# Side-chain changes in a nanobody designed against a DUF3887 domain-containing protein

The target is a DUF3887 domain-containing protein from Pseudoalteromonas.

Target sequence: MKQLSLNLAALGFLVTSSVAYADYTAELEIDRMQDTPFKECSDYTFRQVMNNFFTELTWDYLTSDWGRNYINIDGYVEEEGEKFDFLLQYEVKSDGTFEFNAMEFLGKAKDDSFIIMMLDKICYHSTSD

Starting nanobody, numbered sequentially along the chain: QVQLVESGGGLVQAGGSLRLSCVVSGSNFSSDSLGWYRQAPGKQRELVAAILISGSLYYVDSVKGRFTISKDNAKKTVYLQMNSLKPEDTADYFCNLLGGFGNQPPVWGQGTQVTVSS

Predicted structure:
């Protein structure tokens, strides 16, 4: 857990408490997303499909400069001895749903056809093996 | 190396039908996600229809109910049946794999021109 340089204990700084609360909220939102059904194959949760398809997963909660909240899922796929870096980003909506926002492959934004194919592959991997 | 050969385009009046074919070689056809794209002059290439590896079908909203994608694994051929054609369907049509993870150069066929007159 990274504390944003505001984690001071002396005198119980309110800023330190705010940072700790924000970290707790991020952990709760990530956990809630992980237990949410994956839209492309709703018999499986995000936790299941992402862990089945990717290696070295990292989940990060962030707020944009414009106050919108996102969860980044960073992972790797190994094929023929090569690692391929993926980033999936979902927006955390005010109604509590998670909406797909963007996908990067090897650090580059991908178009709708690549995204459609990849989300299908992520689901298919969990169903077939 | 994957090769794609499109055919079946032509000039047709609005309301007419065409069936496009695409022969795919150099891939494991049955295990690939396959799609039809189109590109009108001055516009970016867009995905029109796809058969995903799961068997699910995708269609862009403007063609739903009018176009049908299908494939024949034995012939390694993907088809696009286009019915109730409109002038806005006028474009070069291309088939392709929906891709994989690699940074391989784009591989496109020559395409097949569809022109719909009013």
């Amino acid at each position: 857990m990274k504390q944003l340089s505001l984690n001071l204990a002396a005198l119980g700084f309110l800023v330190t408490s705010s940072v700790a609360y924000a970290d707790y909220t991020a952990e709760l939102e990530i956990d809630r997303m992980q237990d949410t059904p994956f839209k492309e194959c709703s018999d499986y949760t995000f936790r299941q499909v992402m862990n089945n398809f990717f290696t070295e997963l990292t989940w990060d909660y962030l707020t944009s400069d414009w106050g919108r909240n996102y969860i980044n899922i960073d992972g790797y796929v190994e094929e023929e001895g090569e690692k391929f870096d993926f980033l999936l980003q979902y927006e955390v909506k005010s109604d509590g749903t998670f909406e797909f926002n963007a996908m990067e492959f090897l650090g580059k934004a991908k178009d709708d056809s690549f995204i459609i194919m990849m989300l299908d592959k992520i689901c298919y991997h969990s169903t077939s093996d | 190396q994957v090769q794609l050969v499109e055919s079946g385009g032509g000039l047709v009046q609005a309301g007419g039908s065409l069936r496009l074919s695409c022969v795919v070689s150099g891939s494991n056809f049955s295990s690939d996600s396959l799609g039809w794209y189109r590109q009108a002059p001055g516009k970016q290439r867009e995905l029109v229809a796809a058969i995903l590896i799961s068997g699910s079908l995708y269609y862009v909203d403007s063609v739903k109910g009018r176009f049908t994608i299908s494939k024949d694994n034995a012939k390694k051929t993907v088809y696009l049946q286009m019915n109730s054609l409109k002038p806005e369907d006028t474009a070069d049509y291309f088939c392709n794999l929906l891709g994989g993870f690699g940074n391989q150069p784009p591989v496109w066929g020559q395409g097949t021109q569809v022109t719909v007159s009013s």

All structures and outcomes described here are computational predictions, and none comes from an assay.

## The three CDR loops

The first step changes binder Ser33 to Arg in CDR1, where the serine only grazes target Met117. The calculation disfavors the change and finds no reliable placement for the variant. A long, charged side chain may be hard to accommodate beside the methionine. The starting design remains the parent sequence, against which each step is compared.

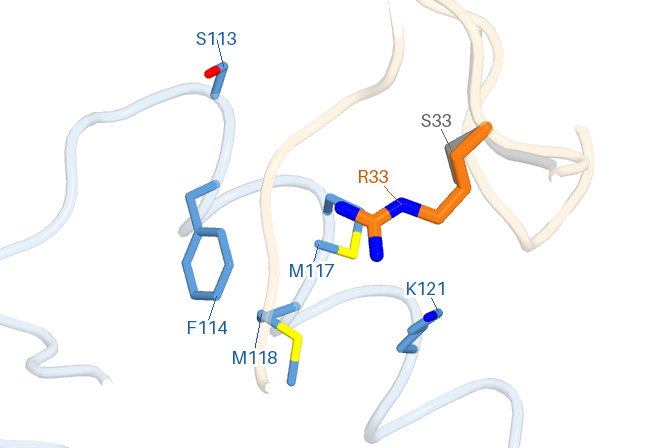
Ser33 to Arg is laid onto the earlier pose, with the old side chain in gray, the new one in orange, and target residues including Met117 and Lys121 in blue. The close-ups each come from a single predicted structure, whose polar contacts are dashed; the text goes by what most predictions agree on, which may be fewer bonds.

In CDR3, the next step changes Gly102 to Phe, at a position with no persistent contact with the target. This is predicted to weaken binding and is not kept. The complex cannot be modelled with confidence; one possibility is that the new ring crowds the neighboring binder Phe101.

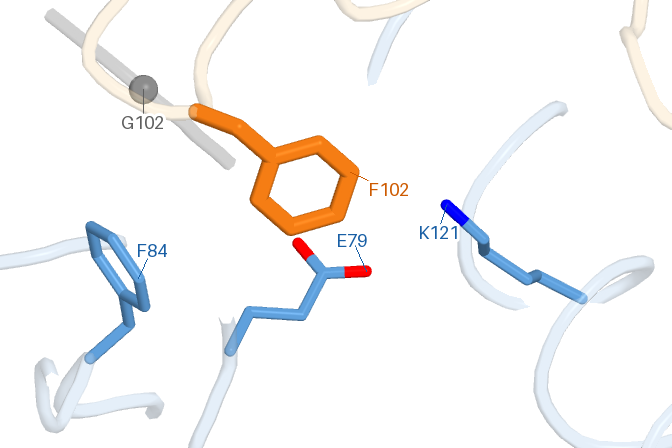
Gly102 to Phe is shown with target Glu79, Phe84 and Lys121.

Two CDR2 changes follow together, Ser54 to Asn and Tyr58 to Ile. Ser54 hydrogen-bonds to target Asp120 through both backbone and side chain, while Tyr58 rests against target Ile116. The pair is predicted to be deleterious and is set aside. With no dependable pose, a disturbed hydrogen bond cannot be distinguished from the loss of the aromatic ring as the cause.

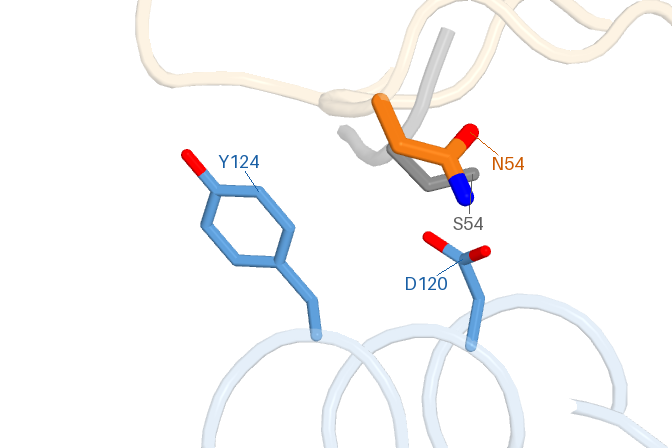
Ser54 to Asn is laid onto the earlier pose beside target Asp120 and Tyr124.

The following step changes Leu98 to Ile and Phe101 to Met in CDR3. Leu98 lies against target Met117, and Phe101 occupies a largely hydrophobic patch formed by Met118 and the strand residues Val77, Glu79, Phe84, Phe86 and Phe105. The calculation disfavors the pair, and the parent sequence stands. The variant's position is uncertain, but since both replacements are nonpolar, shape may matter here as well as hydrophobicity.

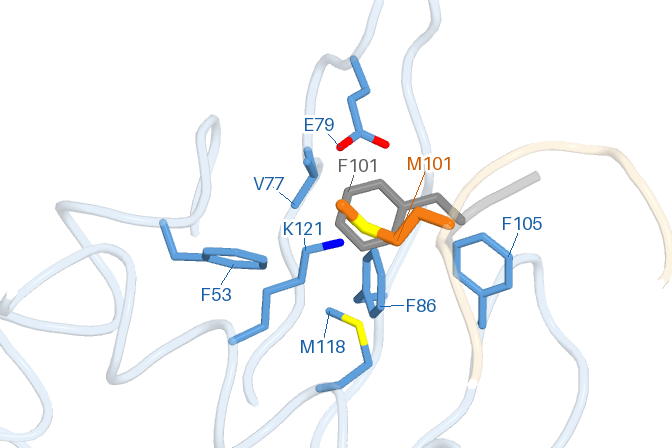
Phe101 to Met is shown among target Val77, Phe86, Phe105 and Met118.

Ser33 to Leu is then combined with Ser56 to Asn. These binder serines make only marginal contact, with target Met117 and Asp120 respectively. Binding is predicted to weaken, so neither change is retained. No trustworthy pose emerges. Both leucine and arginine at position 33 now appear in disfavored variants, which suggests limited room, although Asn56 could also be responsible here.

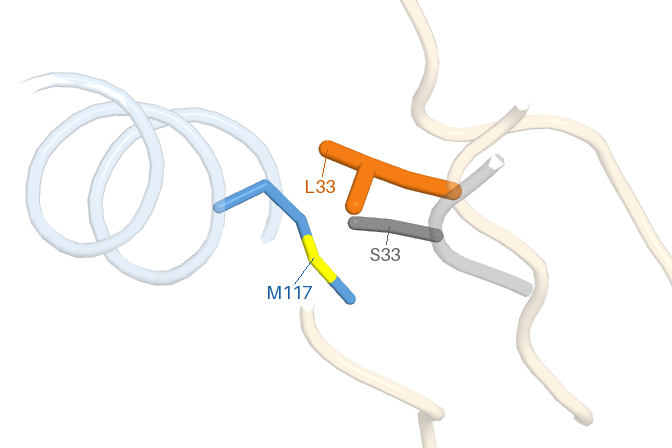
Ser33 to Leu is shown next to target Met117.

## The CDR3 tip and the contacts around Asp120

The next step changes Gly99 to Ala and Phe101 to Tyr. The glycine brushes target Met117, and the phenylalanine sits in the hydrophobic patch. The combination is predicted to be neutral, and the parent sequence is unchanged. Ala99 lightly touches target Phe114 and Met117, while Tyr101 keeps the old ring's contacts and adds target Phe53 and Phe114. The patch apparently accepts a similar ring, though the wider contact brings no computed advantage.

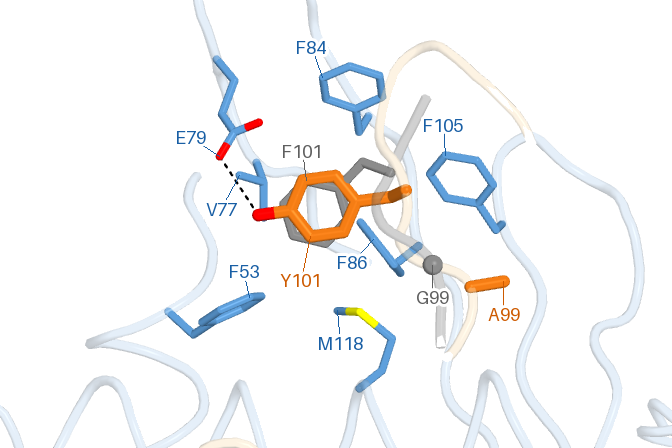
Phe101 to Tyr and Gly99 to Ala are shown with target residues including Phe53, Phe84, Phe86 and Met118.

Gly99 to Ala is tried again, now with Leu52 to Glu. Binder Leu52, in CDR2, lies across target Ile116 and Asp120, and Gly99 is at the edge of Met117. This variant is disfavored by the calculation and discarded. It has no well-defined pose, but Ala99 was tolerated alongside Tyr101, so suspicion falls on Glu52, which would put a negative charge beside an aspartate and a nonpolar isoleucine.

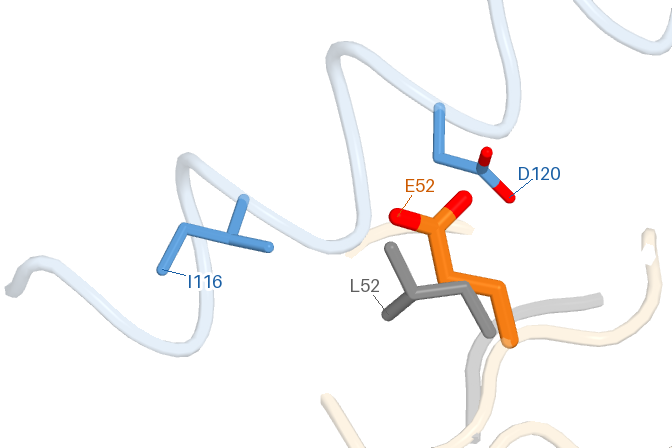
Leu52 to Glu is laid onto the earlier pose near target Ile116 and Asp120.

A single change, Ser54 to Leu, replaces the binder serine that hydrogen-bonds to target Asp120. It is predicted to be deleterious and is not carried forward. The calculation cannot settle on a binding geometry. Leucine has no hydroxyl to offer the carboxylate and is considerably bulkier, so, taken with the Asn54 variant, the result suggests a need for a side chain that is both small and polar.

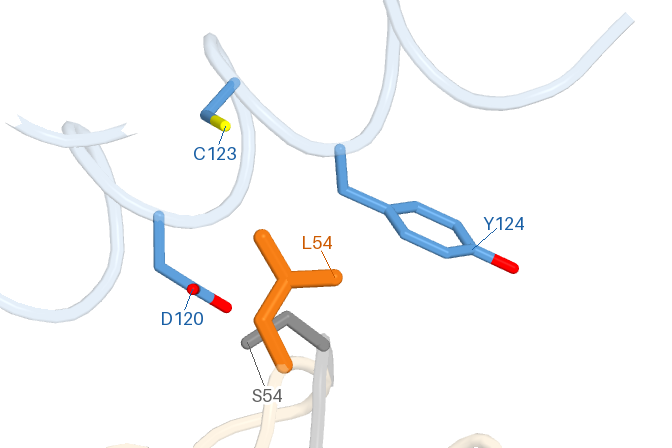
Ser54 to Leu is shown with target Asp120, Cys123 and Tyr124.

Leu52 to Pro and Phe101 to Trp then alter the binder's contact with target Ile116 and Asp120 and its contact with the hydrophobic patch at once. The pair is predicted to weaken binding and is dropped. No reliable complex is obtained. Proline could distort the CDR2 backbone, or tryptophan could fit poorly from position 101; the step does not separate these explanations.

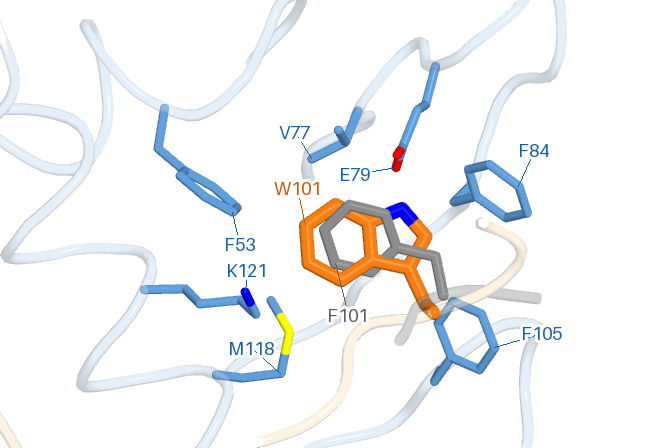
Phe101 to Trp is shown among target Val77, Phe84, Phe105 and Met118.

The next change is Gly100 to Arg, at a CDR3 position that skims target Phe114 and Met117. The calculation disfavors it, leaving the parent sequence in place. The variant cannot be positioned with confidence. Arginine may be too large for this close approach, and its charge may be unwelcome near target Lys121.

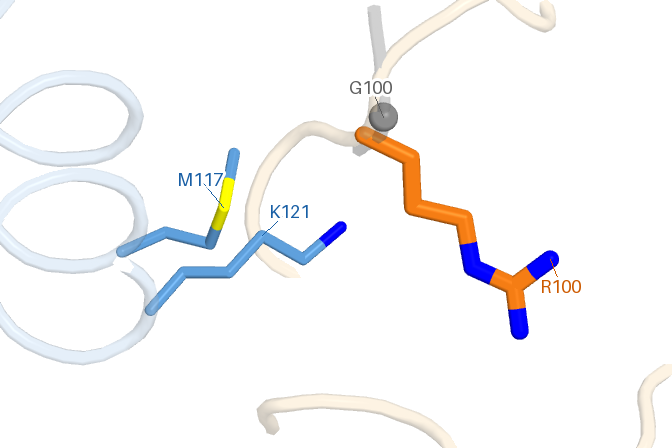
Gly100 to Arg is shown beside target Met117 and Lys121.

## CDR2 along the target's helical face

Binder Ile53 hydrogen-bonds through its backbone to target Asp120 and rests its side chain on Tyr124. This step changes Ile53 to Glu. The change is predicted to strengthen binding greatly, and the variant becomes the parent sequence.

Glu53 preserves both interactions, forms a salt bridge with target Lys121, and both contacts and hydrogen-bonds to His125. Elsewhere, the binder's framework Tyr37 gains a hydrogen bond to target Ser113. The likely explanation is that glutamate's methylene groups can still lie against the tyrosine while its carboxylate engages polar partners that isoleucine cannot satisfy.

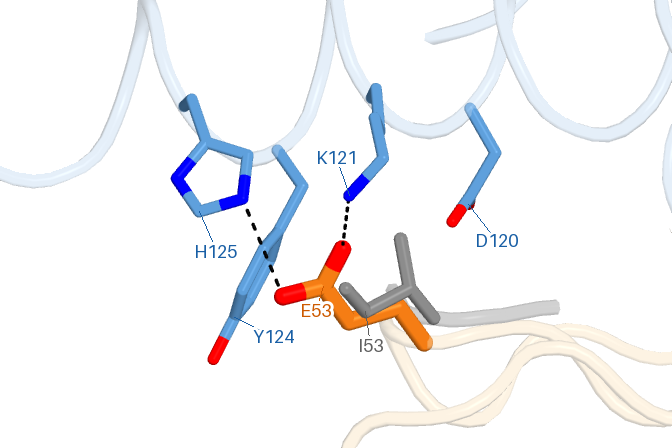
Ile53 to Glu is shown with the old binder laid onto the new pose, beside target Asp120, Lys121, Tyr124 and His125.

On this background, Leu52 to His is paired with Tyr59 to Val. Leu52 still covers target Ile116 and Asp120, whereas Tyr59 has only a glancing contact with target Gln3. The pair is predicted to be strongly deleterious and is not adopted. The modelled placement is unreliable. Histidine may be a poor substitute for leucine's nonpolar surface, but position 52 is never changed alone, and the loss of Tyr59 may contribute.

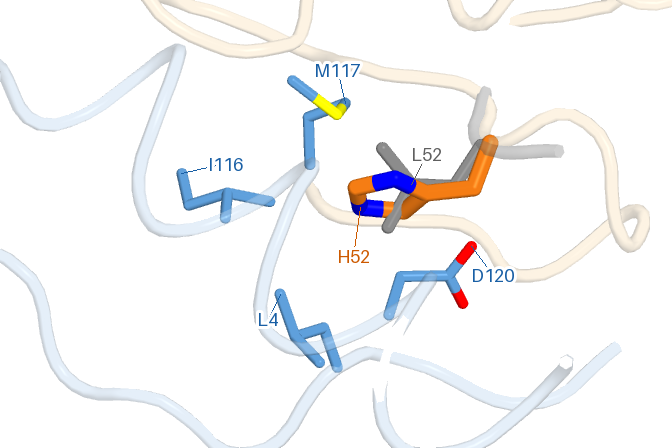
Leu52 to His is laid onto the earlier pose near target Leu4, Ile116, Met117 and Asp120.

The next step changes Glu53 to Thr and Gly100 to Met. The glutamate engages target Asp120, Lys121, Tyr124 and His125, and the glycine lies just within reach of Phe114 and Met117. The calculation strongly disfavors the result, so the parent sequence keeps both residues. No credible pose is found. Threonine cannot form the salt bridge, and methionine adds bulk where arginine was already disfavored, so either could account for the decline.

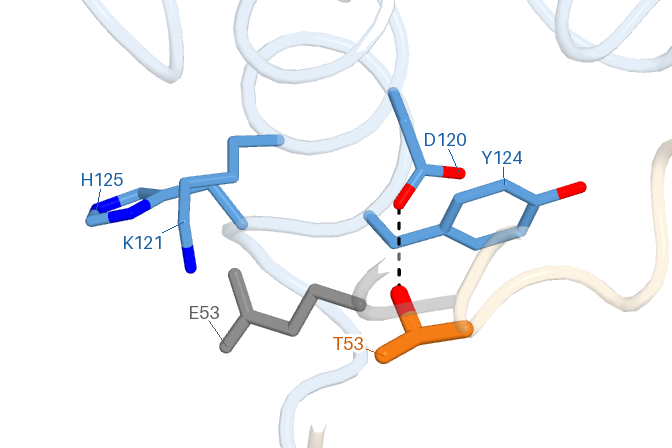
Glu53 to Thr is shown with target Asp120, Lys121, Tyr124 and His125.

## The hydrophobic patch and the CDR2 surface

Phe101 to Ile and Gly102 to Trp change adjacent CDR3 residues, of which Phe101 fills the hydrophobic patch and Gly102 makes no lasting contact. Together they are predicted to be beneficial, and both enter the parent sequence.

Ile101 has no consistent contact with the target, while Trp102 takes over against Val77, Phe84, Phe86, Phe105 and Met118. The aromatic anchor has thus moved along the loop by one residue. The earlier Gly102 to Phe left Phe101 in place, so a ring at 102 may help only when 101 vacates the patch. This remains an inference, since the ring and the parent sequence also differ between those steps.

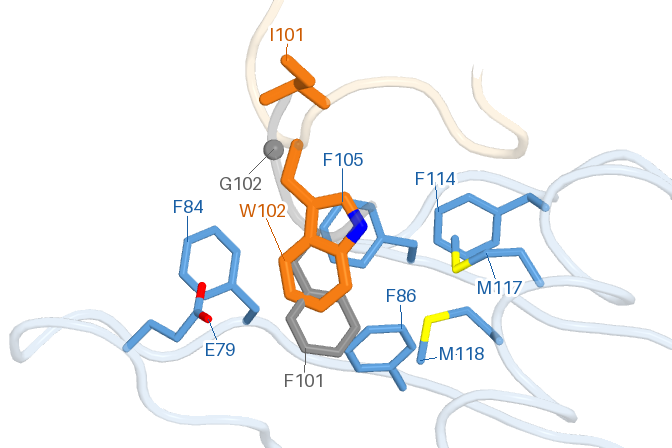
Phe101 to Ile and Gly102 to Trp are shown with the old binder laid onto the new pose, near target Phe84, Phe86, Phe105 and Met118.

In CDR2, Ile51 to Phe is combined with Ser56 to Lys. Ile51 has no regular contact with the target, and Ser56 now lightly touches target Lys2, Leu4 and Asp120. The calculation favors the pair, which is carried forward. Phe51 likewise stays out of the interface, while Lys56 hydrogen-bonds to the backbone of Glu40 in a target loop. Lysine's reach plausibly explains the gain, although an indirect effect of Phe51 on the binder's own structure cannot be excluded.

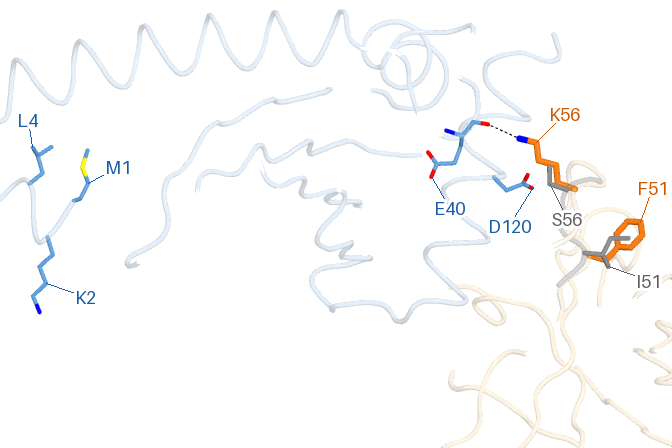
Ser56 to Lys and Ile51 to Phe are shown with target residues including Lys2, Leu4, Glu40 and Asp120.

The following step changes Glu53 to Val and Trp102 to Ser. Glu53 holds the polar network around target Lys121 and His125, and Trp102 covers the hydrophobic patch and by now also touches Lys121. Binding is predicted to weaken sharply, and neither change is kept.

The pose shifts. Val53 retains only the contact with target Tyr124, and binder Tyr37 loses its hydrogen bond to Ser113. Ser102 hydrogen-bonds to target Glu79 and lies against Glu79 and Phe84, while Ile101 moves onto target Phe53, Val77 and Glu79. These new contacts apparently cannot make up for the combined loss of the salt bridge and the large ring.

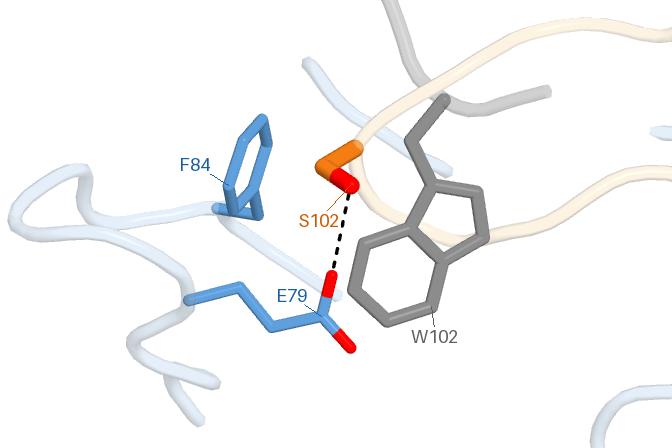
Trp102 to Ser is shown with the old binder laid onto the new pose, beside target Glu79 and Phe84.

Glu53 to Leu and Ser54 to Val then change neighboring binder residues that both hydrogen-bond to target Asp120 and touch Tyr124, with Glu53 also bonding to Lys121 and His125. The pair is heavily disfavored by the calculation, and the parent sequence is retained. No convincing pose results. Neither nonpolar side chain can form hydrogen bonds or a salt bridge, which probably leaves the target's polar groups without partners.

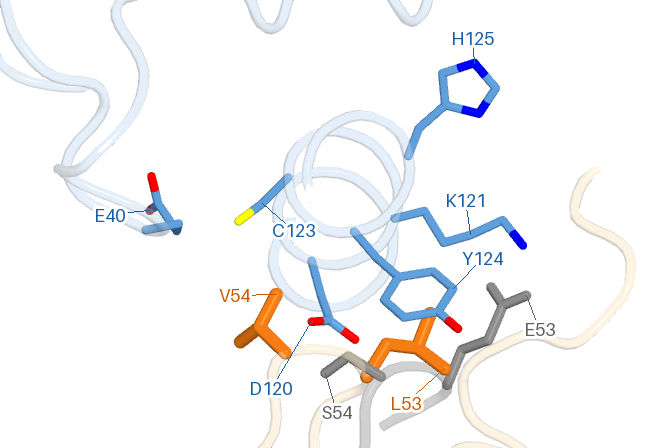
Glu53 to Leu and Ser54 to Val are shown with target residues including Asp120, Lys121, Tyr124 and His125.

## The resulting interface

The best design carries Ile51 to Phe, Ile53 to Glu, Ser56 to Lys, Phe101 to Ile and Gly102 to Trp. It is predicted to bind far more strongly than the starting nanobody, with moderate confidence in the modelled interface.

Final sequence: QVQLVESGGGLVQAGGSLRLSCVVSGSNFSSDSLGWYRQAPGKQRELVAAFLESGKLYYVDSVKGRFTISKDNAKKTVYLQMNSLKPEDTADYFCNLLGGIWNQPPVWGQGTQVTVSS

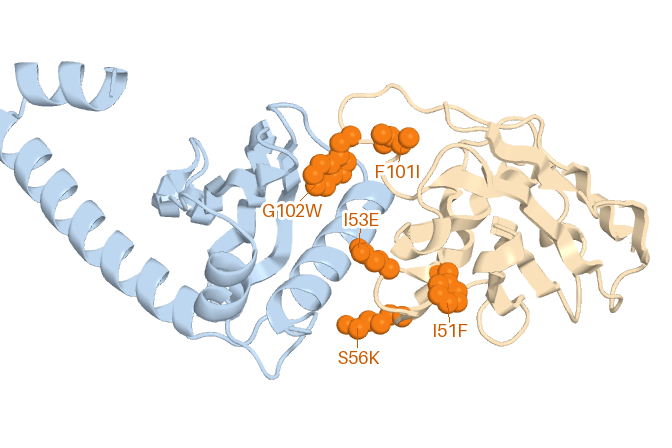
The final complex is shown with the target in pale blue, the binder in pale orange, and side chains that differ from the start as orange spheres.

The predictions favor a binder that combines polar recognition of the target's helical face with aromatic coverage of its strand patch. The clearest preference is for glutamate at binder position 53, facing target Lys121 and His125, beside a small hydrogen-bonding serine at 54 for Asp120. The patch of Val77, Phe84, Phe86, Phe105 and Met118 is best served by Trp102, with Ile101 alongside it. Binder Leu52, Tyr58 and Leu98 supply nonpolar surface around target Ile116 and Met117, and Tyr37 hydrogen-bonds to Ser113. Lys56, favored in company with Phe51, extends the interface to the backbone of Glu40.

The calculations argue against arginine at binder positions 33 and 100, leucine at 54, and a phenylalanine at 102 while Phe101 remains. Less directly, because the evidence comes from paired changes, they favor keeping 33 and 100 small and avoiding the loss of Leu52, the carboxylate at 53 or the aromatic ring in the patch.